Scientist: The site on this BON domain-containing protein from Hyphomicrobiales mixes greasy side chains, polar backbone and charges of both signs. How can an antibody Fv bury the first while giving the others suitable partners?

The target sequence is: MGALRHSIDQATAIQKDFEEAYANESGVVGIGISLNDKHDDLAINVQVSKQAIVQKLPKKFDGLDVVVDVVGAVRTF

The starting Fv is: VH: EVQLQQSGAELVRPGASVKLSCKASGYGVTRYAIHWVKQTPVHGLEWIGAIRLRNGETVYNQKFKGKATLTADISSTTAYMELRSLTSEDSAVYFCISLGNGFFLDYWGQGTTLTVSS VL: DIVMTQSPSSLAVSAGEKVTLSCKSSQSLLGRRPYIYDLAWYQQKPGLSPTLLIYWGLYRYSGVPDRFTGSGSGTDFTLTITSVQAEDLAVYYCKQSRDLLTFGGGTKLEIK

Computed backbone of the complex, before any changes:
Amino acid sequence: MGALRHSIDQATAIQKDFEEAYANESGVVGIGISLNDKHDDLAINVQVSKQAIVQKLPKKFDGLDVVVDVVGAVRTF
Amino acid sequence: EVQLQQSGAELVRPGASVKLSCKASGYGVTRYAIHWVKQTPVHGLEWIGAIRLRNGETVYNQKFKGKATLTADISSTTAYMELRSLTSEDSAVYFCISLGNGFFLDYWGQGTTLTVSS
Amino acid sequence: DIVMTQSPSSLAVSAGEKVTLSCKSSQSLLGRRPYIYDLAWYQQKPGLSPTLLIYWGLYRYSGVPDRFTGSGSGTDFTLTITSVQAEDLAVYYCKQSRDLLTFGGGTKLEIK
Repeated sequence: MGALRHSIDQATAIQKDFEEAYANESGVVGIGISLNDKHDDLAINVQVSKQAIVQKLPKKFDGLDVVVDVVGAVRTF
Repeated sequence: EVQLQQSGAELVRPGASVKLSCKASGYGVTRYAIHWVKQTPVHGLEWIGAIRLRNGETVYNQKFKGKATLTADISSTTAYMELRSLTSEDSAVYFCISLGNGFFLDYWGQGTTLTVSS
Repeated sequence: DIVMTQSPSSLAVSAGEKVTLSCKSSQSLLGRRPYIYDLAWYQQKPGLSPTLLIYWGLYRYSGVPDRFTGSGSGTDFTLTITSVQAEDLAVYYCKQSRDLLTFGGGTKLEIK
């Protein structure tokens, strides 16, 4: 459990900006915070309904990686 | 930042129904589900169910089906929980919780005390 | 359903002592990614709503003092408080969010 480059408060603020930019993107079923692939920082986590939607999302946003999970049925409770 | 404001304390008679409210405010709050939790000294915290503000979709703990009914008003971003056929076992503090799709952005309302007096 | 078991149910310690609280789940709480567990620890002081201490099993939430540490993996999780202070009088709950929500029964911490 090492130190992350962004604090949770910083990541949450960036998440709000991300949501404003991508709130209406079709097929986005969830937006949250996760770890990046290297596990050394927080990341924007986007849950999408289909693989094709991944191409419409940026790989980085305001200094955070954007990691995308393709999910099938809605499990957002 | 999300804030949850719950309705005030209730004193009701056995057999009655009560409707508790949880008003959510903050950017993006309609993307979240509102969860309801019952707290008693004997059972601690028990999850009742959840409702998605955007579309009214619900899920219930089987234990509370038939007791609790969850509804929502998207225009006012308010979730409601109706408890029916009240008994003294329904006396508790009830919390609403906003859980985001990030698994850790959970905001708790201040709690509503329900007292069912015989 | 995922059953959450906390122990002990209560304990009393002197200020400055170390305490270790246990939370065990009936199923693994490992999420989609390594080092993310669907397990959180909450502190509830008398008369107040629960507040988040530890998220994803391992990570201290903003503003939580360094004396609070989450550890564990899979089904076995621990909240450690090093050098307990009077203000730590509370009930501590763990919660899983892997499959709906389930809370542990709580651990009441008293300061002698």

Colleague: We can take it change by change, numbering each chain sequentially. Every structure here is a model, and every binding outcome is a prediction rather than a measurement.

Scientist: What happens with valine in place of both light-chain Arg33 and Trp56?

Colleague: Predicted affinity decreases sharply. In the parent sequence, Arg33 forms salt bridges with target Asp37 and Asp69, while Trp56 covers target Ile33, Ser34, Leu35 and Leu42. Valine offers neither the charge nor the broad surface, though the variant cannot be docked reliably and neither change can be singled out.

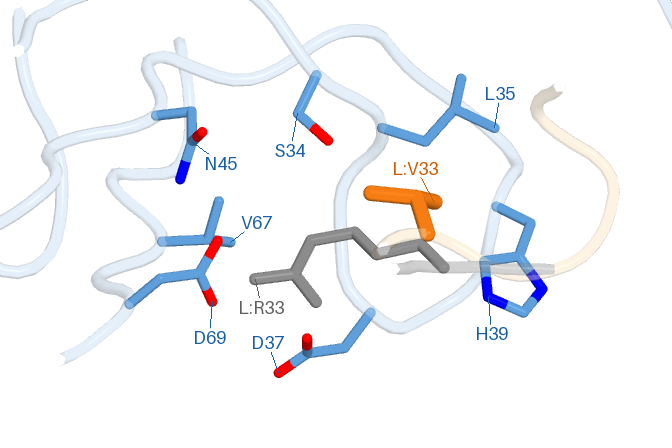
Valine in place of light-chain Arg33, overlaid on the parent pose near target Asp37 and Asp69, with the old side chain gray, the new orange and target residues blue. Each close-up shows one of several predicted models, with close polar atoms joined by dashes; a bond that most other predictions lack is treated as absent in the text.

Scientist: And isoleucine in place of light-chain Tyr59?

Colleague: That is predicted to impair binding. Either side chain touches target Met1, but neighboring light-chain Leu58 loses its contact with that methionine. The flat ring may support this patch better than a branched side chain, so tyrosine stays.

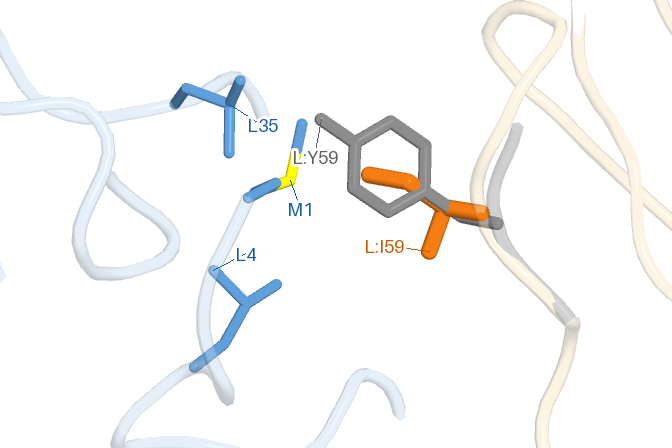
Isoleucine in place of light-chain Tyr59, near target Met1, Leu4 and Leu35.

Scientist: What about histidine in place of heavy-chain Tyr32?

Colleague: The change is predicted to be neutral. Tyrosine only grazes target Gln15 and Glu19, and histidine makes no lasting contact, so little seems at stake. Heavy-chain Arg31 gains a salt bridge to target Glu19, while light-chain Leu58 leaves target Met1. The parent sequence stands.

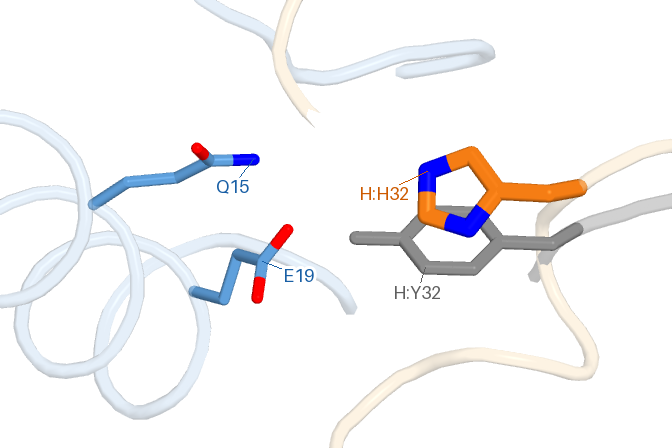
Histidine in place of heavy-chain Tyr32, near target Gln15 and Glu19.

Scientist: Suppose we combine glutamine in place of heavy-chain Asn101, lysine in place of light-chain Pro34 and glutamine in place of light-chain Ile36?

Colleague: Predicted affinity increases, and this becomes the parent sequence. Ile36 simply rests against target Leu35, whereas Gln36 also reaches target Ser34 and hydrogen-bonds to the Leu35 backbone. Lys34 keeps proline's contact with target His39, and Gln101 only brushes the region around target Gly30 where asparagine packs. Elsewhere, heavy-chain Arg31 pairs with target Glu19, and light-chain Arg33 loses target Asp37. The backbone bond may help, but the three changes share the credit.

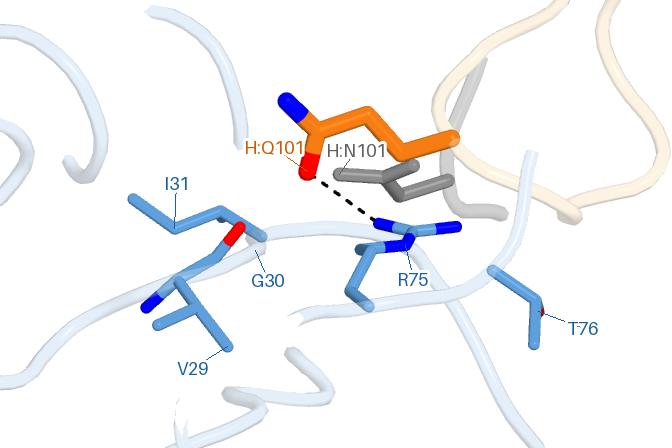
Glutamine in place of heavy-chain Asn101, near target Val29, Gly30 and Ile31.

Scientist: How does tryptophan in place of heavy-chain Phe103 fare?

Colleague: It is predicted to improve binding and is carried forward. Phenylalanine scarcely reaches target Gln47, while tryptophan lies across target Gly30, Ile31, Gly32, Asn45 and Gln47. Glycines leave a strand's surface exposed, which probably suits the broader ring. Heavy-chain Tyr32 also gains a hydrogen bond to the target Ile31 backbone.

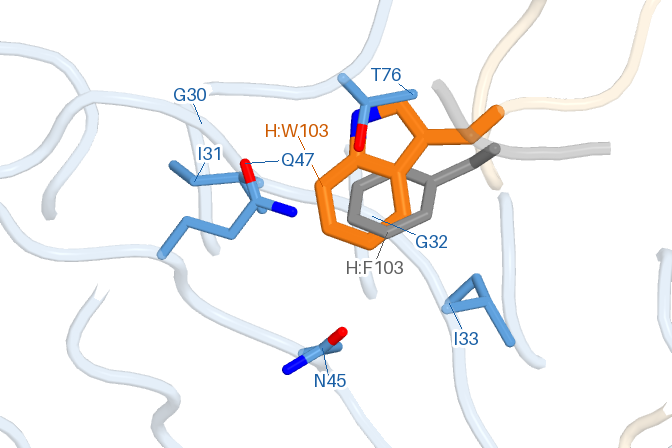
Tryptophan in place of heavy-chain Phe103, near target Gly30, Ile31, Gly32, Asn45 and Gln47.

Scientist: And tyrosine in place of heavy-chain Glu57?

Colleague: This is predicted to be deleterious, so glutamate stays. Tyrosine packs against target Phe77, which glutamate only skims, so the contacts do not explain the result. Possibly the negative charge is useful with target Arg75 nearby.

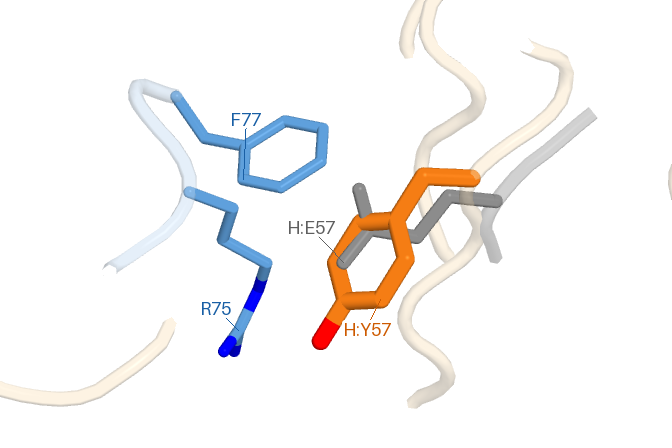
Tyrosine in place of heavy-chain Glu57, near target Arg75 and Phe77.

Scientist: What about asparagine in place of both heavy-chain Tyr27 and His35?

Colleague: Predicted affinity decreases, and the pair is dropped. Tyr27 lies against target Lys16, and His35 against target Phe77. The smaller asparagines hardly reach either partner, so lost packing at one or both sites is the likely cost.

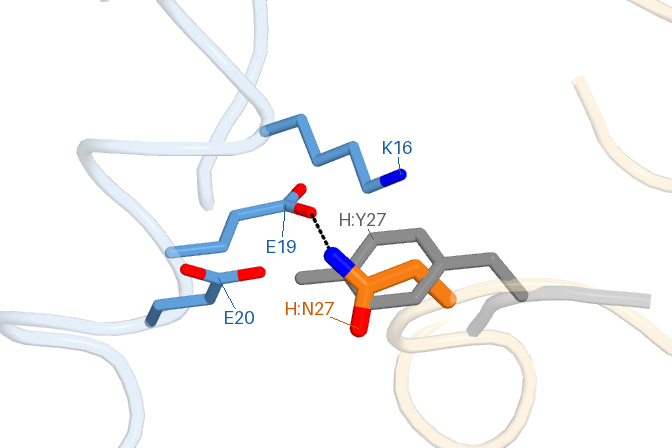
Asparagine in place of heavy-chain Tyr27, near target Lys16, Glu19 and Glu20.

Scientist: Take aspartate in place of heavy-chain Arg54, with proline in place of heavy-chain Leu99.

Colleague: Together they are predicted to be beneficial, giving a new parent sequence. Arg54 has no stable partner, whereas aspartate forms a salt bridge with target Arg75. Proline gives up leucine's faint contact with target Thr76 and Phe77 but may shape CDR-H3, where Gln101 now bonds to the target Thr12 backbone and Phe104 meets target Ile33. Charge pairing and loop shape are both plausible causes.

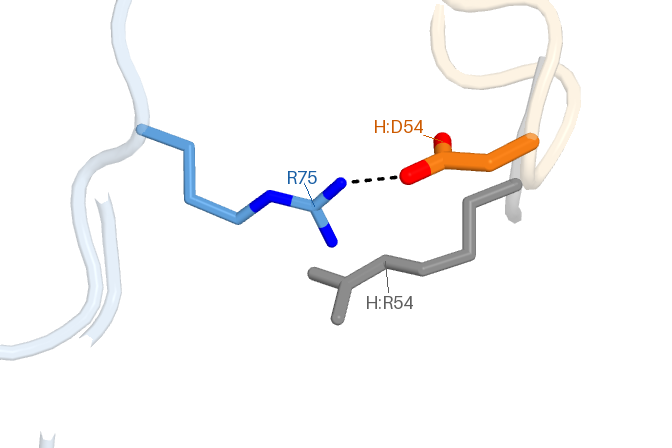
Aspartate in place of heavy-chain Arg54, near target Arg75.

Scientist: What does isoleucine in place of heavy-chain Phe104 do?

Colleague: Predicted affinity is essentially unchanged. Phenylalanine touches target Ile8 and Ile33, and isoleucine keeps only Ile8, while heavy-chain Tyr32 gains a hydrogen bond to target Gln15. A smaller hydrophobic side chain seems tolerable in this setting, but the parent sequence keeps phenylalanine.

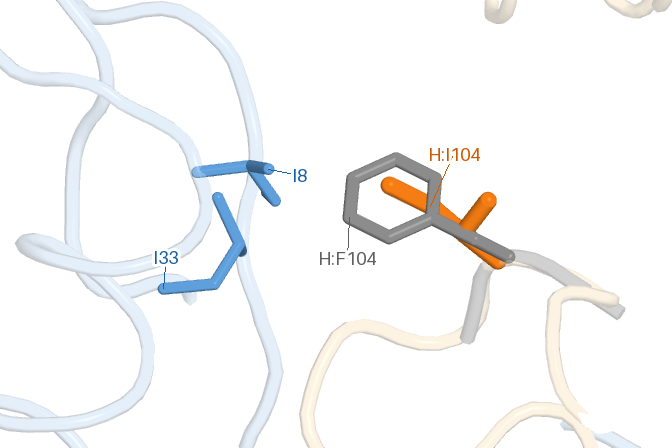
Isoleucine in place of heavy-chain Phe104, near target Ile8 and Ile33.

Scientist: And asparagine in place of heavy-chain Gly102?

Colleague: It is predicted to impair binding and is not kept. Glycine's backbone hydrogen-bonds to target Gln15, whereas asparagine only brushes target Thr12 and Gln15. Heavy-chain Gln101 takes over that bond, but Trp103 loses target Asn45 and Phe104 loses target Ile33. Adding a side chain seems to disturb how the loop sits.

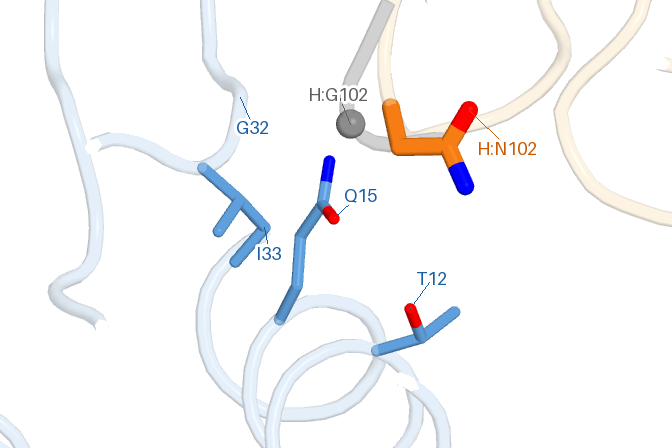
Asparagine in place of heavy-chain Gly102, near target Thr12 and Gln15.

Scientist: What if asparagine in place of heavy-chain Gly102 comes with glutamine in place of light-chain Arg98 and glycine in place of light-chain Leu100?

Colleague: Predicted affinity decreases here too, so the parent sequence remains. Neither light-chain position holds the target before or after. Asn102 lacks glycine's bond to target Gln15 and settles against target Ile33, which heavy-chain Phe104 loses. That fits the same loop disturbance, although indirect light-chain effects remain possible.

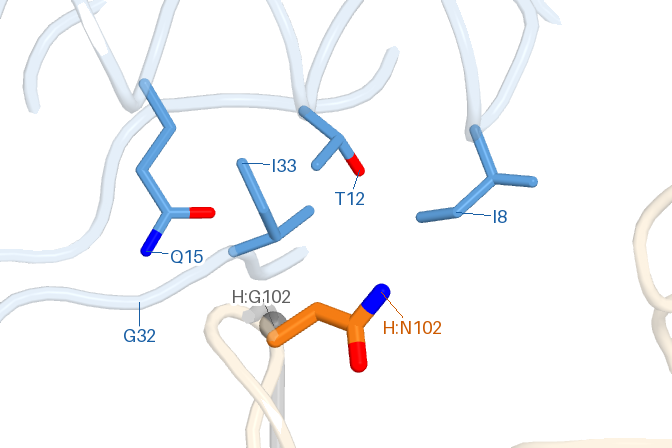
Asparagine in place of heavy-chain Gly102, near target Gln15 and Ile33.

Scientist: How about glutamine in place of heavy-chain Leu105?

Colleague: The change is predicted to be deleterious, and leucine stays. Neither residue makes a persistent target contact, so there is no direct explanation. Heavy-chain Trp103 loses target Thr76 and light-chain Gln36 loses packing against target Leu35, hinting that leucine supports the binding loops from behind.

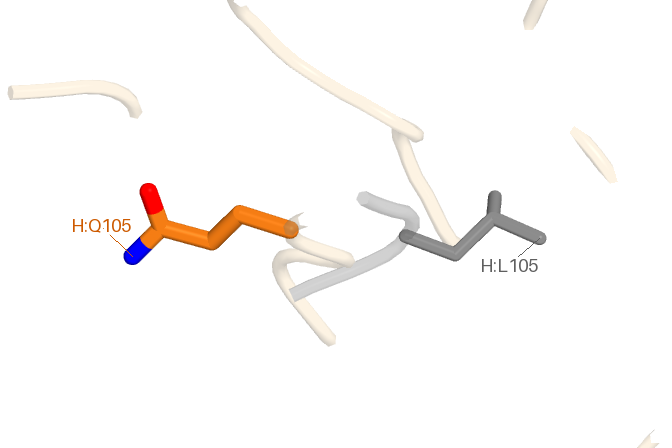
Glutamine in place of heavy-chain Leu105, with the parent overlaid on the variant's pose and no target residue close enough to draw.

Scientist: Consider phenylalanine in place of heavy-chain Trp103, isoleucine in place of heavy-chain Phe104 and glutamate in place of light-chain Gln36.

Colleague: This variant is predicted to impair binding severely and is set aside. Phe103 still covers target Gly30 through Gly32 but misses Asn45 and Gln47. Ile104 loses target Ile8 and Ile33, and the loop's hydrogen bonds to target Thr12 and Gln15 disappear. Glu36 keeps glutamine's contacts but adds a charge. Since Ile104 alone is predicted to be neutral and tryptophan is favored at 103, the smaller ring probably contributes.

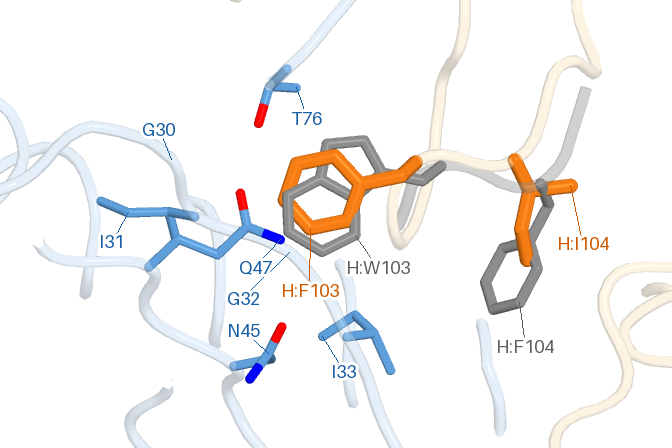
Phenylalanine in place of heavy-chain Trp103 and isoleucine in place of heavy-chain Phe104, near target Gly30 through Ile33, Asn45 and Gln47.

Scientist: And asparagine in place of heavy-chain Gly102 with aspartate in place of light-chain Tyr61?

Colleague: Predicted affinity decreases greatly, so neither is adopted. Asn102 hydrogen-bonds to target Gln15 and the Ile33 backbone, but heavy-chain Trp103 loses target Gly30 and Ile31. Asp61 barely reaches target Ile8, which tyrosine packs against. The drop exceeds that for Asn102 alone, suggesting that a short, charged side chain suits this hydrophobic spot poorly.

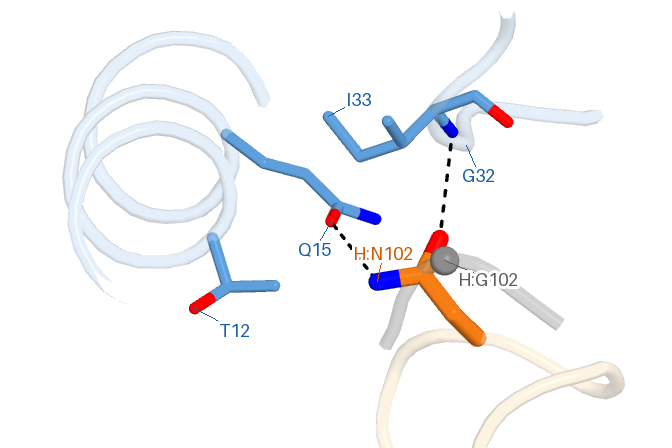
Asparagine in place of heavy-chain Gly102, near target Gln15 and Ile33.

Scientist: What about glycine in place of heavy-chain Gln101, valine in place of heavy-chain Trp103 and isoleucine in place of light-chain Gln36?

Colleague: The combination is predicted to be strongly deleterious and is discarded. Gly101 gives up glutamine's packing and backbone bond at target Thr12. Val103 abandons tryptophan's broad footprint and just grazes target Ile33. Ile36 still touches target Ser34 and Leu35, but its side chain cannot hydrogen-bond. Any of these losses may matter, and new bonds to target Lys16 and Glu20 apparently fail to compensate.

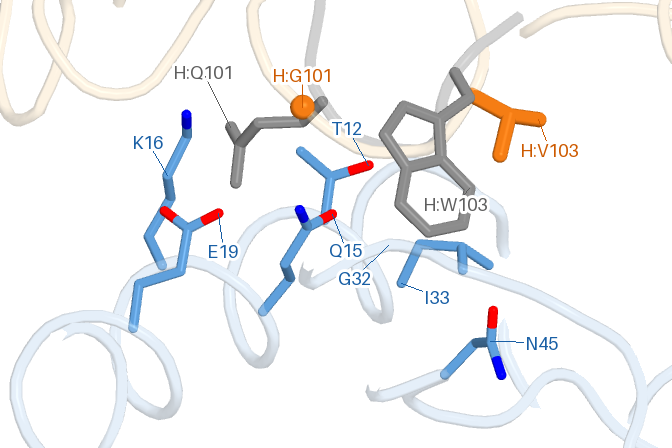
Valine in place of heavy-chain Trp103 and glycine in place of heavy-chain Gln101, near target Thr12, Gln15, Gly32 and Ile33.

Scientist: And aspartate in place of heavy-chain Tyr27, phenylalanine in place of heavy-chain Ala33 and arginine in place of light-chain Gln36?

Colleague: Predicted affinity decreases steeply, leaving the parent sequence in place. Asp27 gains a salt bridge with target Lys16 but loses tyrosine's hydrogen bond to target Glu19. Phe33 touches target Arg75 as well as alanine's partner, Phe77, while Arg36 loses the bond to the target Leu35 backbone. The pose shifts, separating heavy-chain Arg52 from target Thr76 and Phe77, and heavy-chain Asp54 from target Arg75. Crowding by Phe33 is one possible cause.

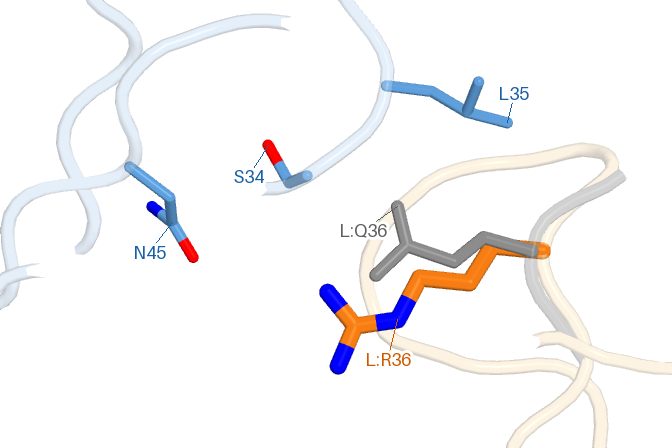
Arginine in place of light-chain Gln36, near target Ser34, Leu35 and Asn45.

Scientist: Which design comes out best overall?

Colleague: The one carrying heavy-chain Asp54, Pro99, Gln101 and Trp103 with light-chain Lys34 and Gln36. Its predicted affinity is far above that of the starting Fv, though the modeled interface is only moderately certain.

Its sequence is: VH: EVQLQQSGAELVRPGASVKLSCKASGYGVTRYAIHWVKQTPVHGLEWIGAIRLDNGETVYNQKFKGKATLTADISSTTAYMELRSLTSEDSAVYFCISPGQGWFLDYWGQGTTLTVSS VL: DIVMTQSPSSLAVSAGEKVTLSCKSSQSLLGRRKYQYDLAWYQQKPGLSPTLLIYWGLYRYSGVPDRFTGSGSGTDFTLTITSVQAEDLAVYYCKQSRDLLTFGGGTKLEIK

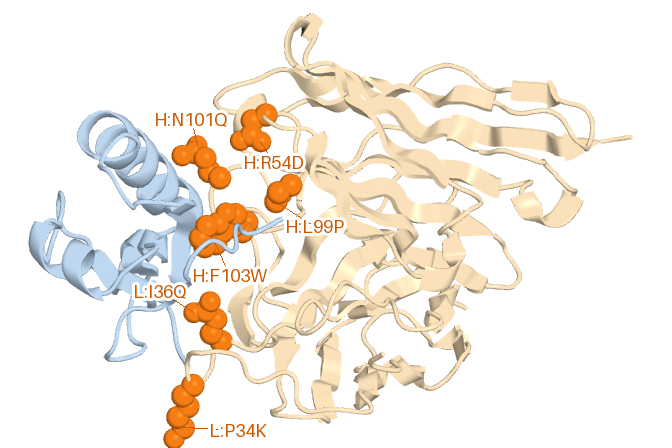
The final complex, with the target pale blue, the binder pale orange and side chains that differ from the start as orange spheres.

Scientist: So what does this target want from a binder?

Colleague: The predictions favor a broad aromatic ring at heavy-chain 103 over the target's glycine-rich strand, with glycine at 102, a hydrophobic side chain at 104 and leucine at 105. Light-chain Trp56, Tyr59 and Tyr61 cover the greasy surface around target Leu35, Met1 and Ile8, while heavy-chain Ala33 and His35 help cradle target Phe77.

Glutamines at heavy-chain 101 and light-chain 36 supply hydrogen bonds to the target backbone. Opposite charges meet where heavy-chain Asp54 faces target Arg75, heavy-chain Arg31 faces target Glu19 and light-chain Arg33 faces target Asp69, although none of these positions is changed alone.

The predictions argue against shrinking tryptophan at heavy-chain 103 or the light-chain aromatics, putting asparagine at heavy-chain 102, and chasing a new contact at the expense of the packing around it.